User: The target is a rhodanese domain-containing protein from Glossina, possibly just one domain of it: MDTSKVPPPKSNINTLRSPFKFLSKPYAKTADIDIKKLLKHPEKVLIDVREANEIRETGQIPTSINIPLDIVAQVLHPDFDKNKFKTKYDWDKPHLDTEILLYCRRGKRSQNAAEILQKLGYRKVKVYLGSWDDWSKRE
The starting design is a 71-residue minibinder: EEEEEEEEERLRRAERLMERAKRFVREQNLSPSMREFSLENLEMIYEMFLEDNDDPAILERKINRFLEVIQ

Here is the predicted structure of the unmutated complex.
Amino acid sequence: MDTSKVPPPKSNINTLRSPFKFLSKPYAKTADIDIKKLLKHPEKVLIDVREANEIRETGQIPTSINIPLDIVAQVLHPDFDKNKFKTKYDWDKPHLDTEILLYCRRGKRSQNAAEILQKLGYRKVKVYLGSWDDWSKRE
Amino acid sequence: EEEEEEEEERLRRAERLMERAKRFVREQNLSPSMREFSLENLEMIYEMFLEDNDDPAILERKINRFLEVIQ
């Protein structure tokens, strides 16, 4: 049986209405947190995509900047003004080749953010899947 | 029956918020790429509202934050 011409599955076209909701992409690579390594490599960016109130309740992983999931696509879009980014986050806007590590509370939001960044053209996107729940148990 | 009417009103309010937000995005002087990602992000915000069964006030706050970013 020649499967090279298998038609796409009867598509759930309705499930593809939002490109951010279709998760058939290859998963972003996963990575663990190594603070000493992050401090030695200031070009690498650690992003917490939780809501601000979660940060106020728990704190955040050292070196991270907080960019809630709902605005990630905009503030990291290549057309977003880098000076506005620097002012807002006190961090240089990442280049498309910057290694970016994402986390949230349990990993789901950071996977969504990774898909968004990959669609925007970021080439080195990784996810800390254990996220805050795993990190907080270490400390 | 009253729960169905309340749910219909909740959804109508959310749809009105989304329509206004999308119109605002289209009126901004955005690149085609930024406009496309912004409209898609509004859809993601709406889908999360539906999945989380949120109050429309929560949706409105998230939309307003989003719109402030693209100004």
Where do they meet?

Expert: Binder helices 2 and 3 lie against a target surface that includes F20, the stretch from P68 to F80, and helical residues I116, K119 and L120. All structures and outcomes here come from computer modelling, and none is confirmed by experiment. Each mutation is made on the best design so far and compared with it.

User: What does E47K do?

Expert: E47, on binder helix 2, only grazes target R17 and K21. Reversing its charge is predicted to leave binding about the same. The lysine finds no lasting partner, suggesting that charge matters little here.

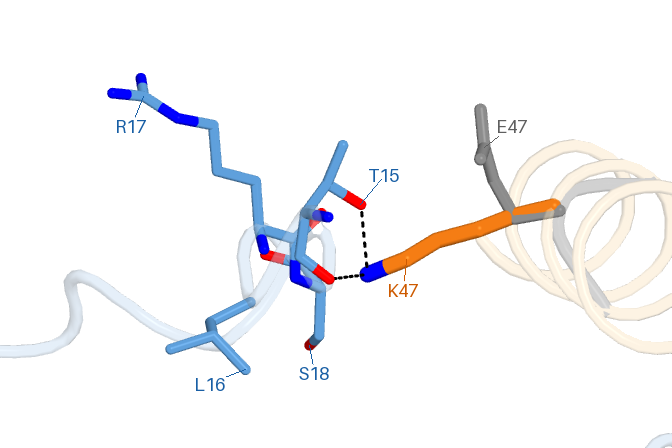
E47K near target L16 and R17, with the old binder overlaid on the new pose, the old side chain gray, the new one orange and target residues blue. Dashes in these pictures mark polar contacts in a single prediction; the text counts only contacts that most of the models share.

User: How about M48H?

Expert: M48, also on helix 2, rests against target L69. The mutation is computed to be neutral. Histidine only brushes target L69 and D70, and binder E40 loses its salt bridge to target K119. New contacts may compensate, including binder V69 against target F80.

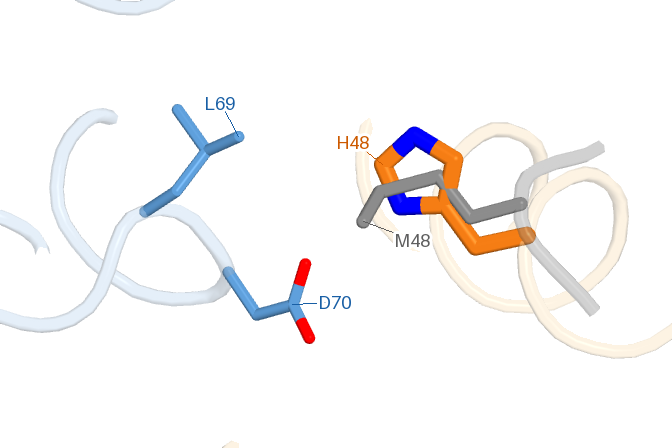
M48H beside target L69 and D70.

User: And R65I, on helix 3?

Expert: R65 forms salt bridges with target E51 and D70 and leans on P68. Affinity is expected to stay about level. Isoleucine gives up those contacts and barely reaches target I71, so the salt bridges seem dispensable, perhaps because water competes for exposed charges.

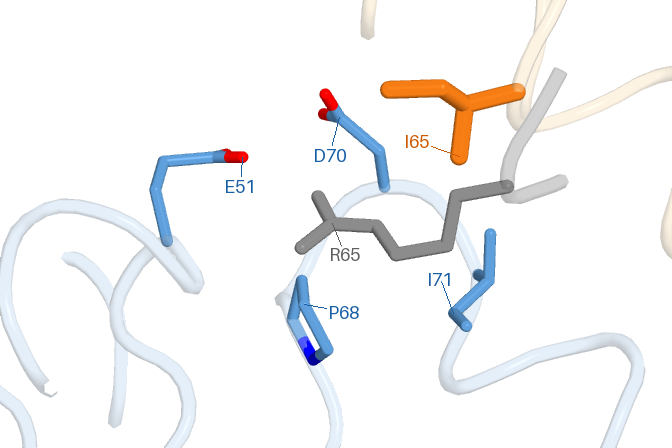
R65I with target E51, P68, D70 and I71.

User: What happens with E47R?

Expert: This again replaces the glutamate that skims target R17 and K21. The design is predicted to bind about as well. Arginine makes no steady contact, and the salt bridge from binder E40 to target K119 again disappears without apparent cost.

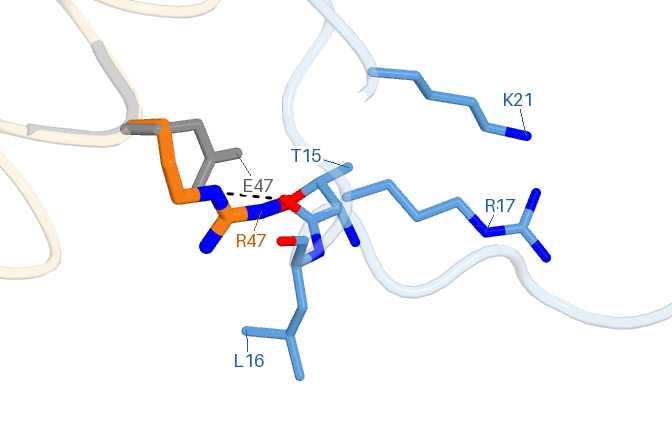
E47R near target R17 and K21.

User: What about R65E?

Expert: The arginine paired with target E51 and D70 becomes an acid. That is computed to be unfavorable. The new glutamate sits close to target E51, and since isoleucine is tolerated here, repulsion is a likelier cause than the missing salt bridges.

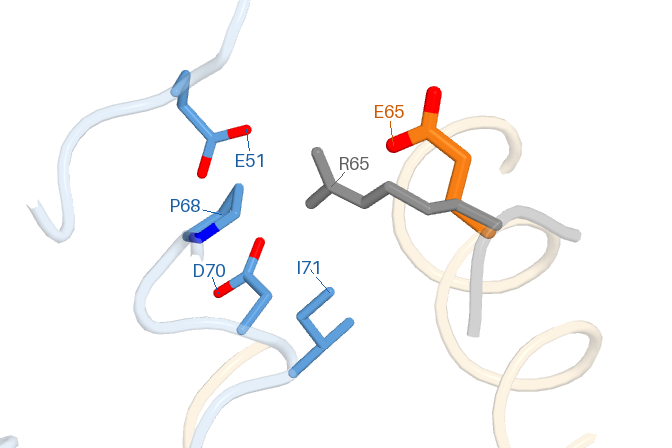
R65E with target E51 and D70.

User: How does I45K fare?

Expert: I45, on helix 2, packs against target D70. The mutant is predicted to bind far worse. No reliable pose emerges, so its contacts are unknown. Although lysine could in principle pair with aspartate, this spot may need nonpolar packing, against the target or between the binder's helices.

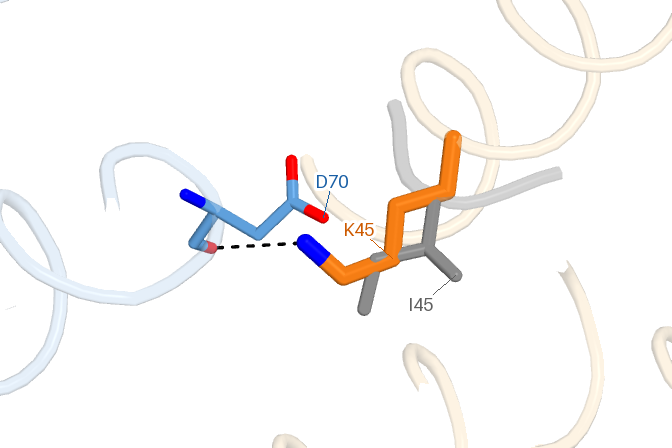
I45K beside target D70.

User: And V69D?

Expert: Binder V69, on helix 3, lies against target I71. The mutation is expected to reduce affinity sharply. The binder can no longer be placed with confidence, plausibly because a charge shielded from water by a hydrophobic neighbor is costly.

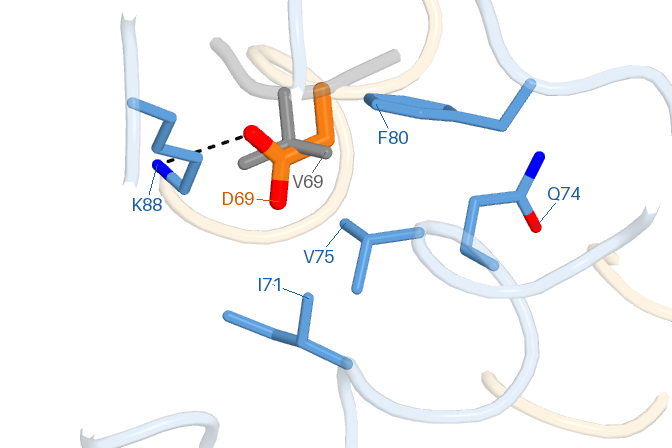
V69D with target I71, V75 and F80.

User: What does M34K do?

Expert: M34, early in helix 2, nestles among target Q74, H77, D79 and F80, and makes a backbone hydrogen bond with H77. Lysine is computed to be strongly unfavorable. The pose becomes uncertain, but a reasonable inference is that this niche suits methionine's uncharged tip, even with D79 nearby.

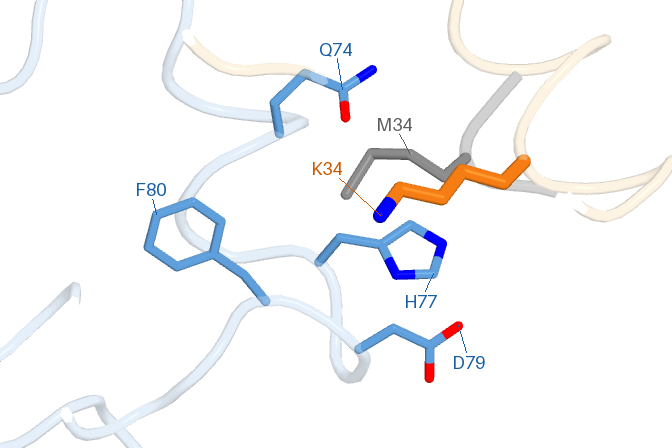
M34K among target Q74, H77, D79 and F80.

User: How about F37N?

Expert: F37, on helix 2, contacts target F20, H77, K119 and L120. With asparagine, the design is predicted to bind worse. It keeps H77 and hydrogen bonds to the target's A73 backbone, but loses the others. Binder M34 and N41 also lose their hold on target Q74. A small polar group probably cannot replace the ring's broad packing.

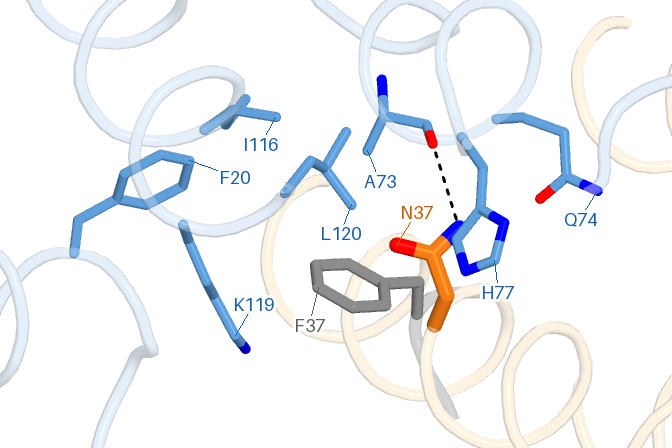
F37N with target F20, A73, H77, K119 and L120.

User: What about the binder's own E51, in E51S?

Expert: This helix 2 glutamate has no steady target contact in the starting design. The computed effect is negligible. Serine has none either, which probably explains the indifference.

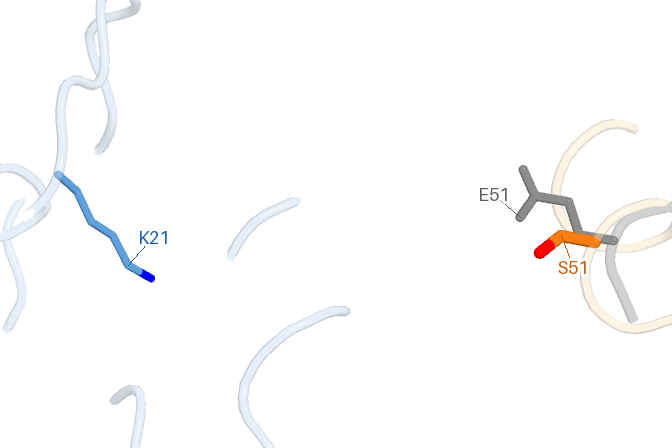
Binder mutation E51S near target K21.

User: And V69M?

Expert: The valine against target I71 becomes longer while staying nonpolar. This is expected to reduce affinity greatly. Methionine lies on target F80 and K88 instead, while binder M34 and N41 lose their hydrogen bonds to target H77 and Q74. The extra length may pry helix 2 out of place. Taken with V69D, this suggests a need for something both compact and nonpolar.

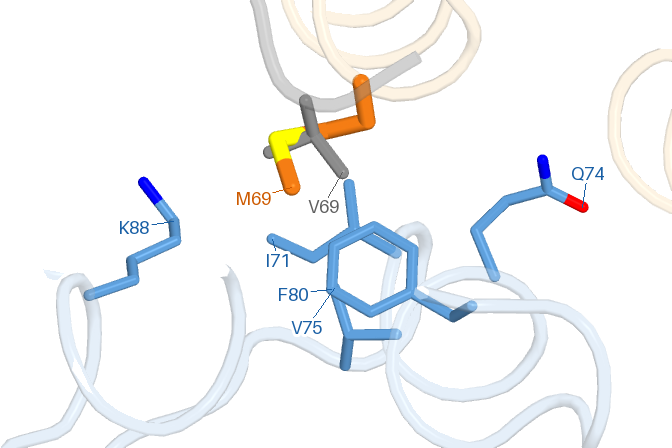
V69M with target I71, F80 and K88.

User: What happens with K22E?

Expert: K22 sits on helix 1, without stable target contact. The mutant is predicted to bind better and becomes the best design so far. Glutamate makes no steady contact either, though binder V69 now also meets target F80. That contact also appears with the neutral M48H, so the contacts do not really explain the gain.

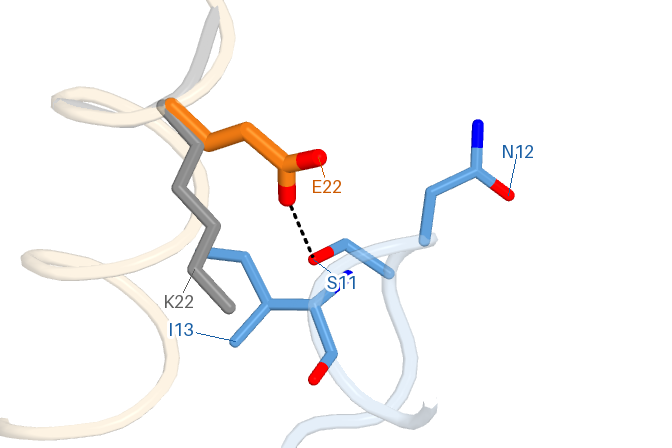
K22E near target S11, N12 and I13, with the old binder overlaid on the new pose.

User: With K22E in place, what does F66M do?

Expert: F66, on helix 3, packs against target Q74. The mutation is expected to enhance affinity, making K22E/F66M the best design so far. Methionine keeps the Q74 contact, and binder K62 now packs against target D70. A flexible nonpolar chain may let the helix settle more closely than a rigid ring does.

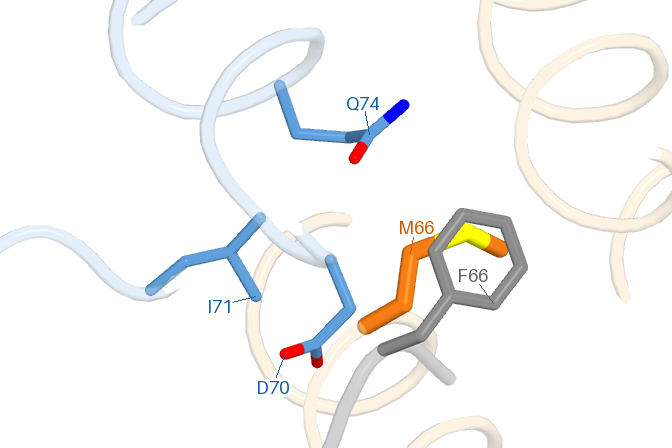
F66M with target D70, I71 and Q74.

User: How about adding E19R?

Expert: E19, on helix 1, has no regular partner on the target. Predicted binding is essentially unchanged. Arginine finds no partner either, so the charge here seems to matter little.

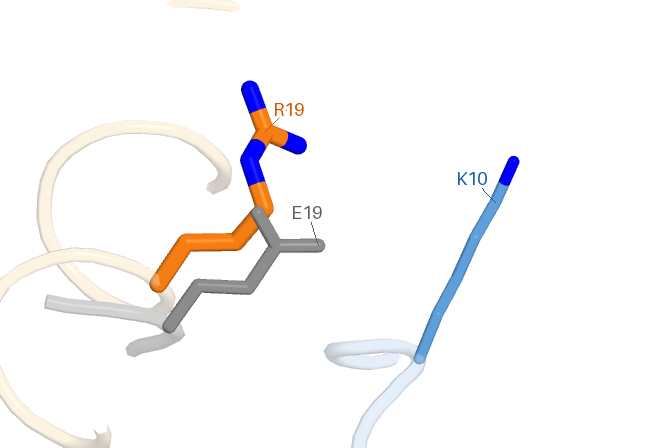
E19R near target K10.

User: And E43V?

Expert: E43, on helix 2, makes no lasting target contact. The mutation is computed to be neutral. Valine reaches target L16 and the pose shifts, but this added hydrophobic contact brings no evident benefit.

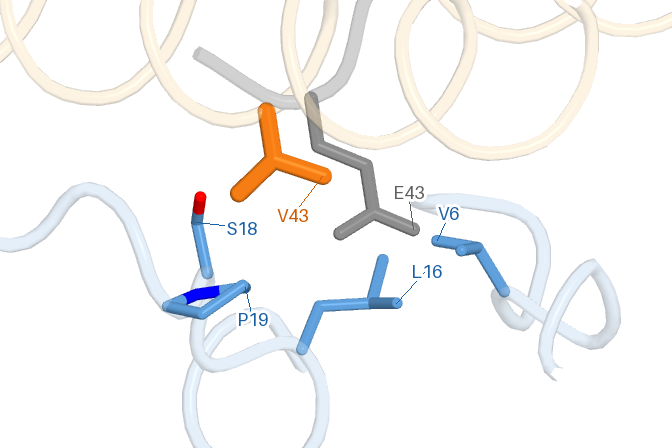
E43V with target L16, S18 and P19.

User: What about L39F?

Expert: L39, also on helix 2, does not steadily engage the target. Affinity is expected to remain similar. The pose moves, yet the larger ring finds nothing to settle on, so its bulk apparently goes unused.

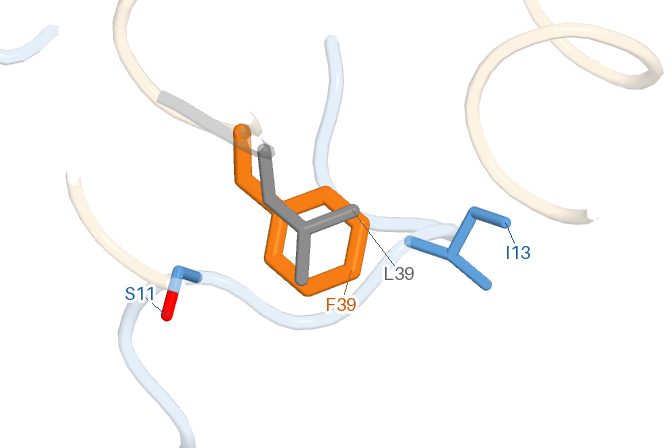
L39F near target S11 and I13.

User: How does A21G fare?

Expert: A21 lies on helix 1, away from the target. The design is predicted to bind much as before. The pose shifts, with glycine likewise out of contact. Glycine tends to weaken helices, but no such cost shows in this result.

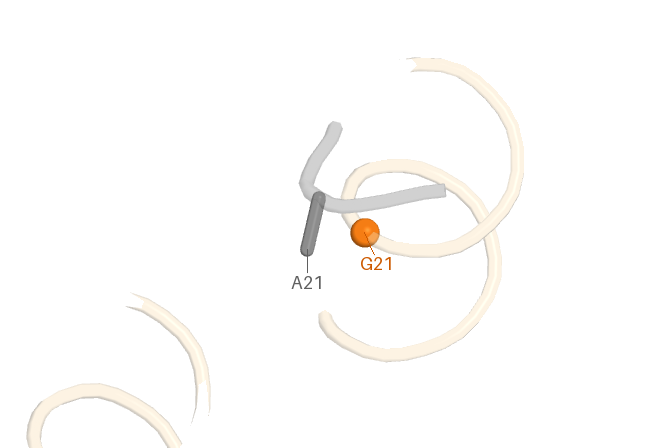
A21G, with no target residue close enough to draw.

User: What does M66N do?

Expert: M66 is the helix 3 methionine resting on target Q74. Replacing it is computed to be unfavorable, so it stays. Asparagine hydrogen bonds to target D70, and through backbone to Q74, which it still packs against. However, binder N41 loses Q74 and binder K62 loses its packing on D70. The new polar contacts seem to displace useful ones.

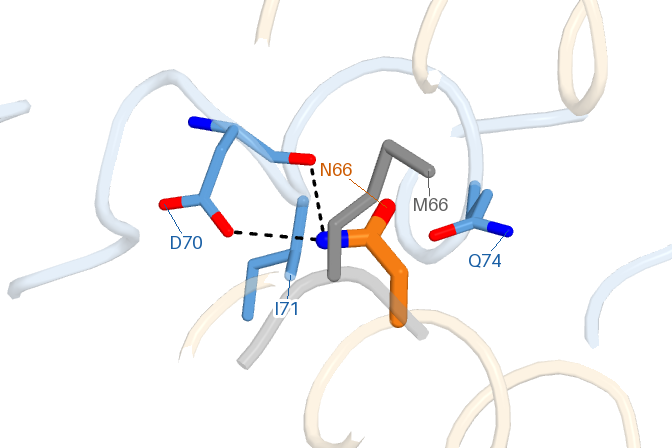
M66N with target D70, I71 and Q74.

User: And E47D?

Expert: In the best design so far, E47 just brushes target L16. Shortening it is expected to make little difference to affinity. Aspartate grazes target S18 and P19, and binder V69 picks up target Q74. Like lysine and arginine before it, it points to a tolerant position at the rim.

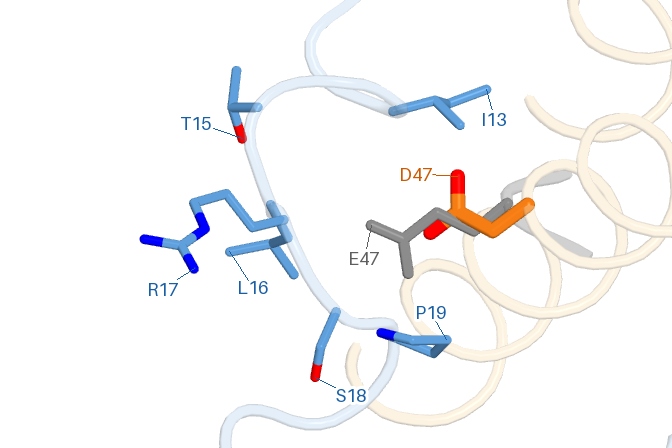
E47D near target L16, S18 and P19.

User: Which design comes out best overall?

Expert: It is K22E/F66M, which is predicted to bind far better than the start, with a confidently modelled interface: EEEEEEEEERLRRAERLMERAERFVREQNLSPSMREFSLENLEMIYEMFLEDNDDPAILERKINRMLEVIQ

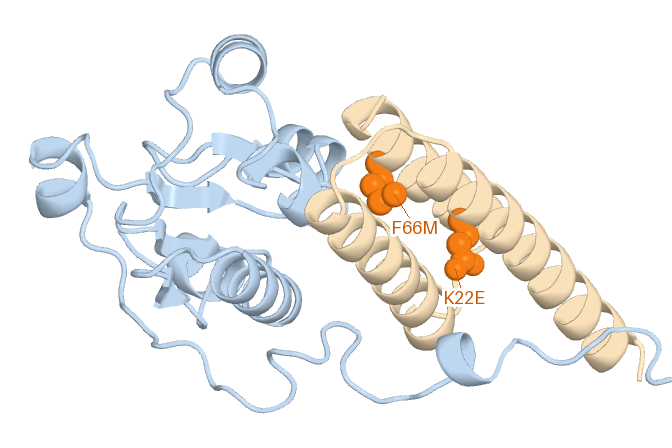
The final complex, with the target pale blue, the binder pale orange and the side chains changed by K22E/F66M as orange spheres.

User: So what does this target want from a binder?

Expert: The predictions favor well-fitted nonpolar side chains around the target's D70 to F80 stretch. On binder helix 2, that means M34 against target Q74 and H77, the large ring of F37 against H77, K119 and L120, and I45 against D70. On helix 3, they favor compact V69 against target I71, V75 and F80, and methionine over phenylalanine or asparagine at 66, against Q74.

Binder N41 hydrogen bonds to target Q74 and the D70 backbone. It is never mutated, but its Q74 bond vanishes in several designs predicted to bind worse, so it looks worth preserving. Glutamate is favored over lysine at binder 22 for unclear reasons, while binder positions 19, 21, 39, 43, 47, 48 and 51 tolerate the substitutions tried.

The predictions argue against lysine at binder 34 or 45, a charged or longer side chain at 69, and an acid at 65 facing target E51. They also disfavor trading nonpolar packing at 37 or 66 for asparagine's hydrogen bonds.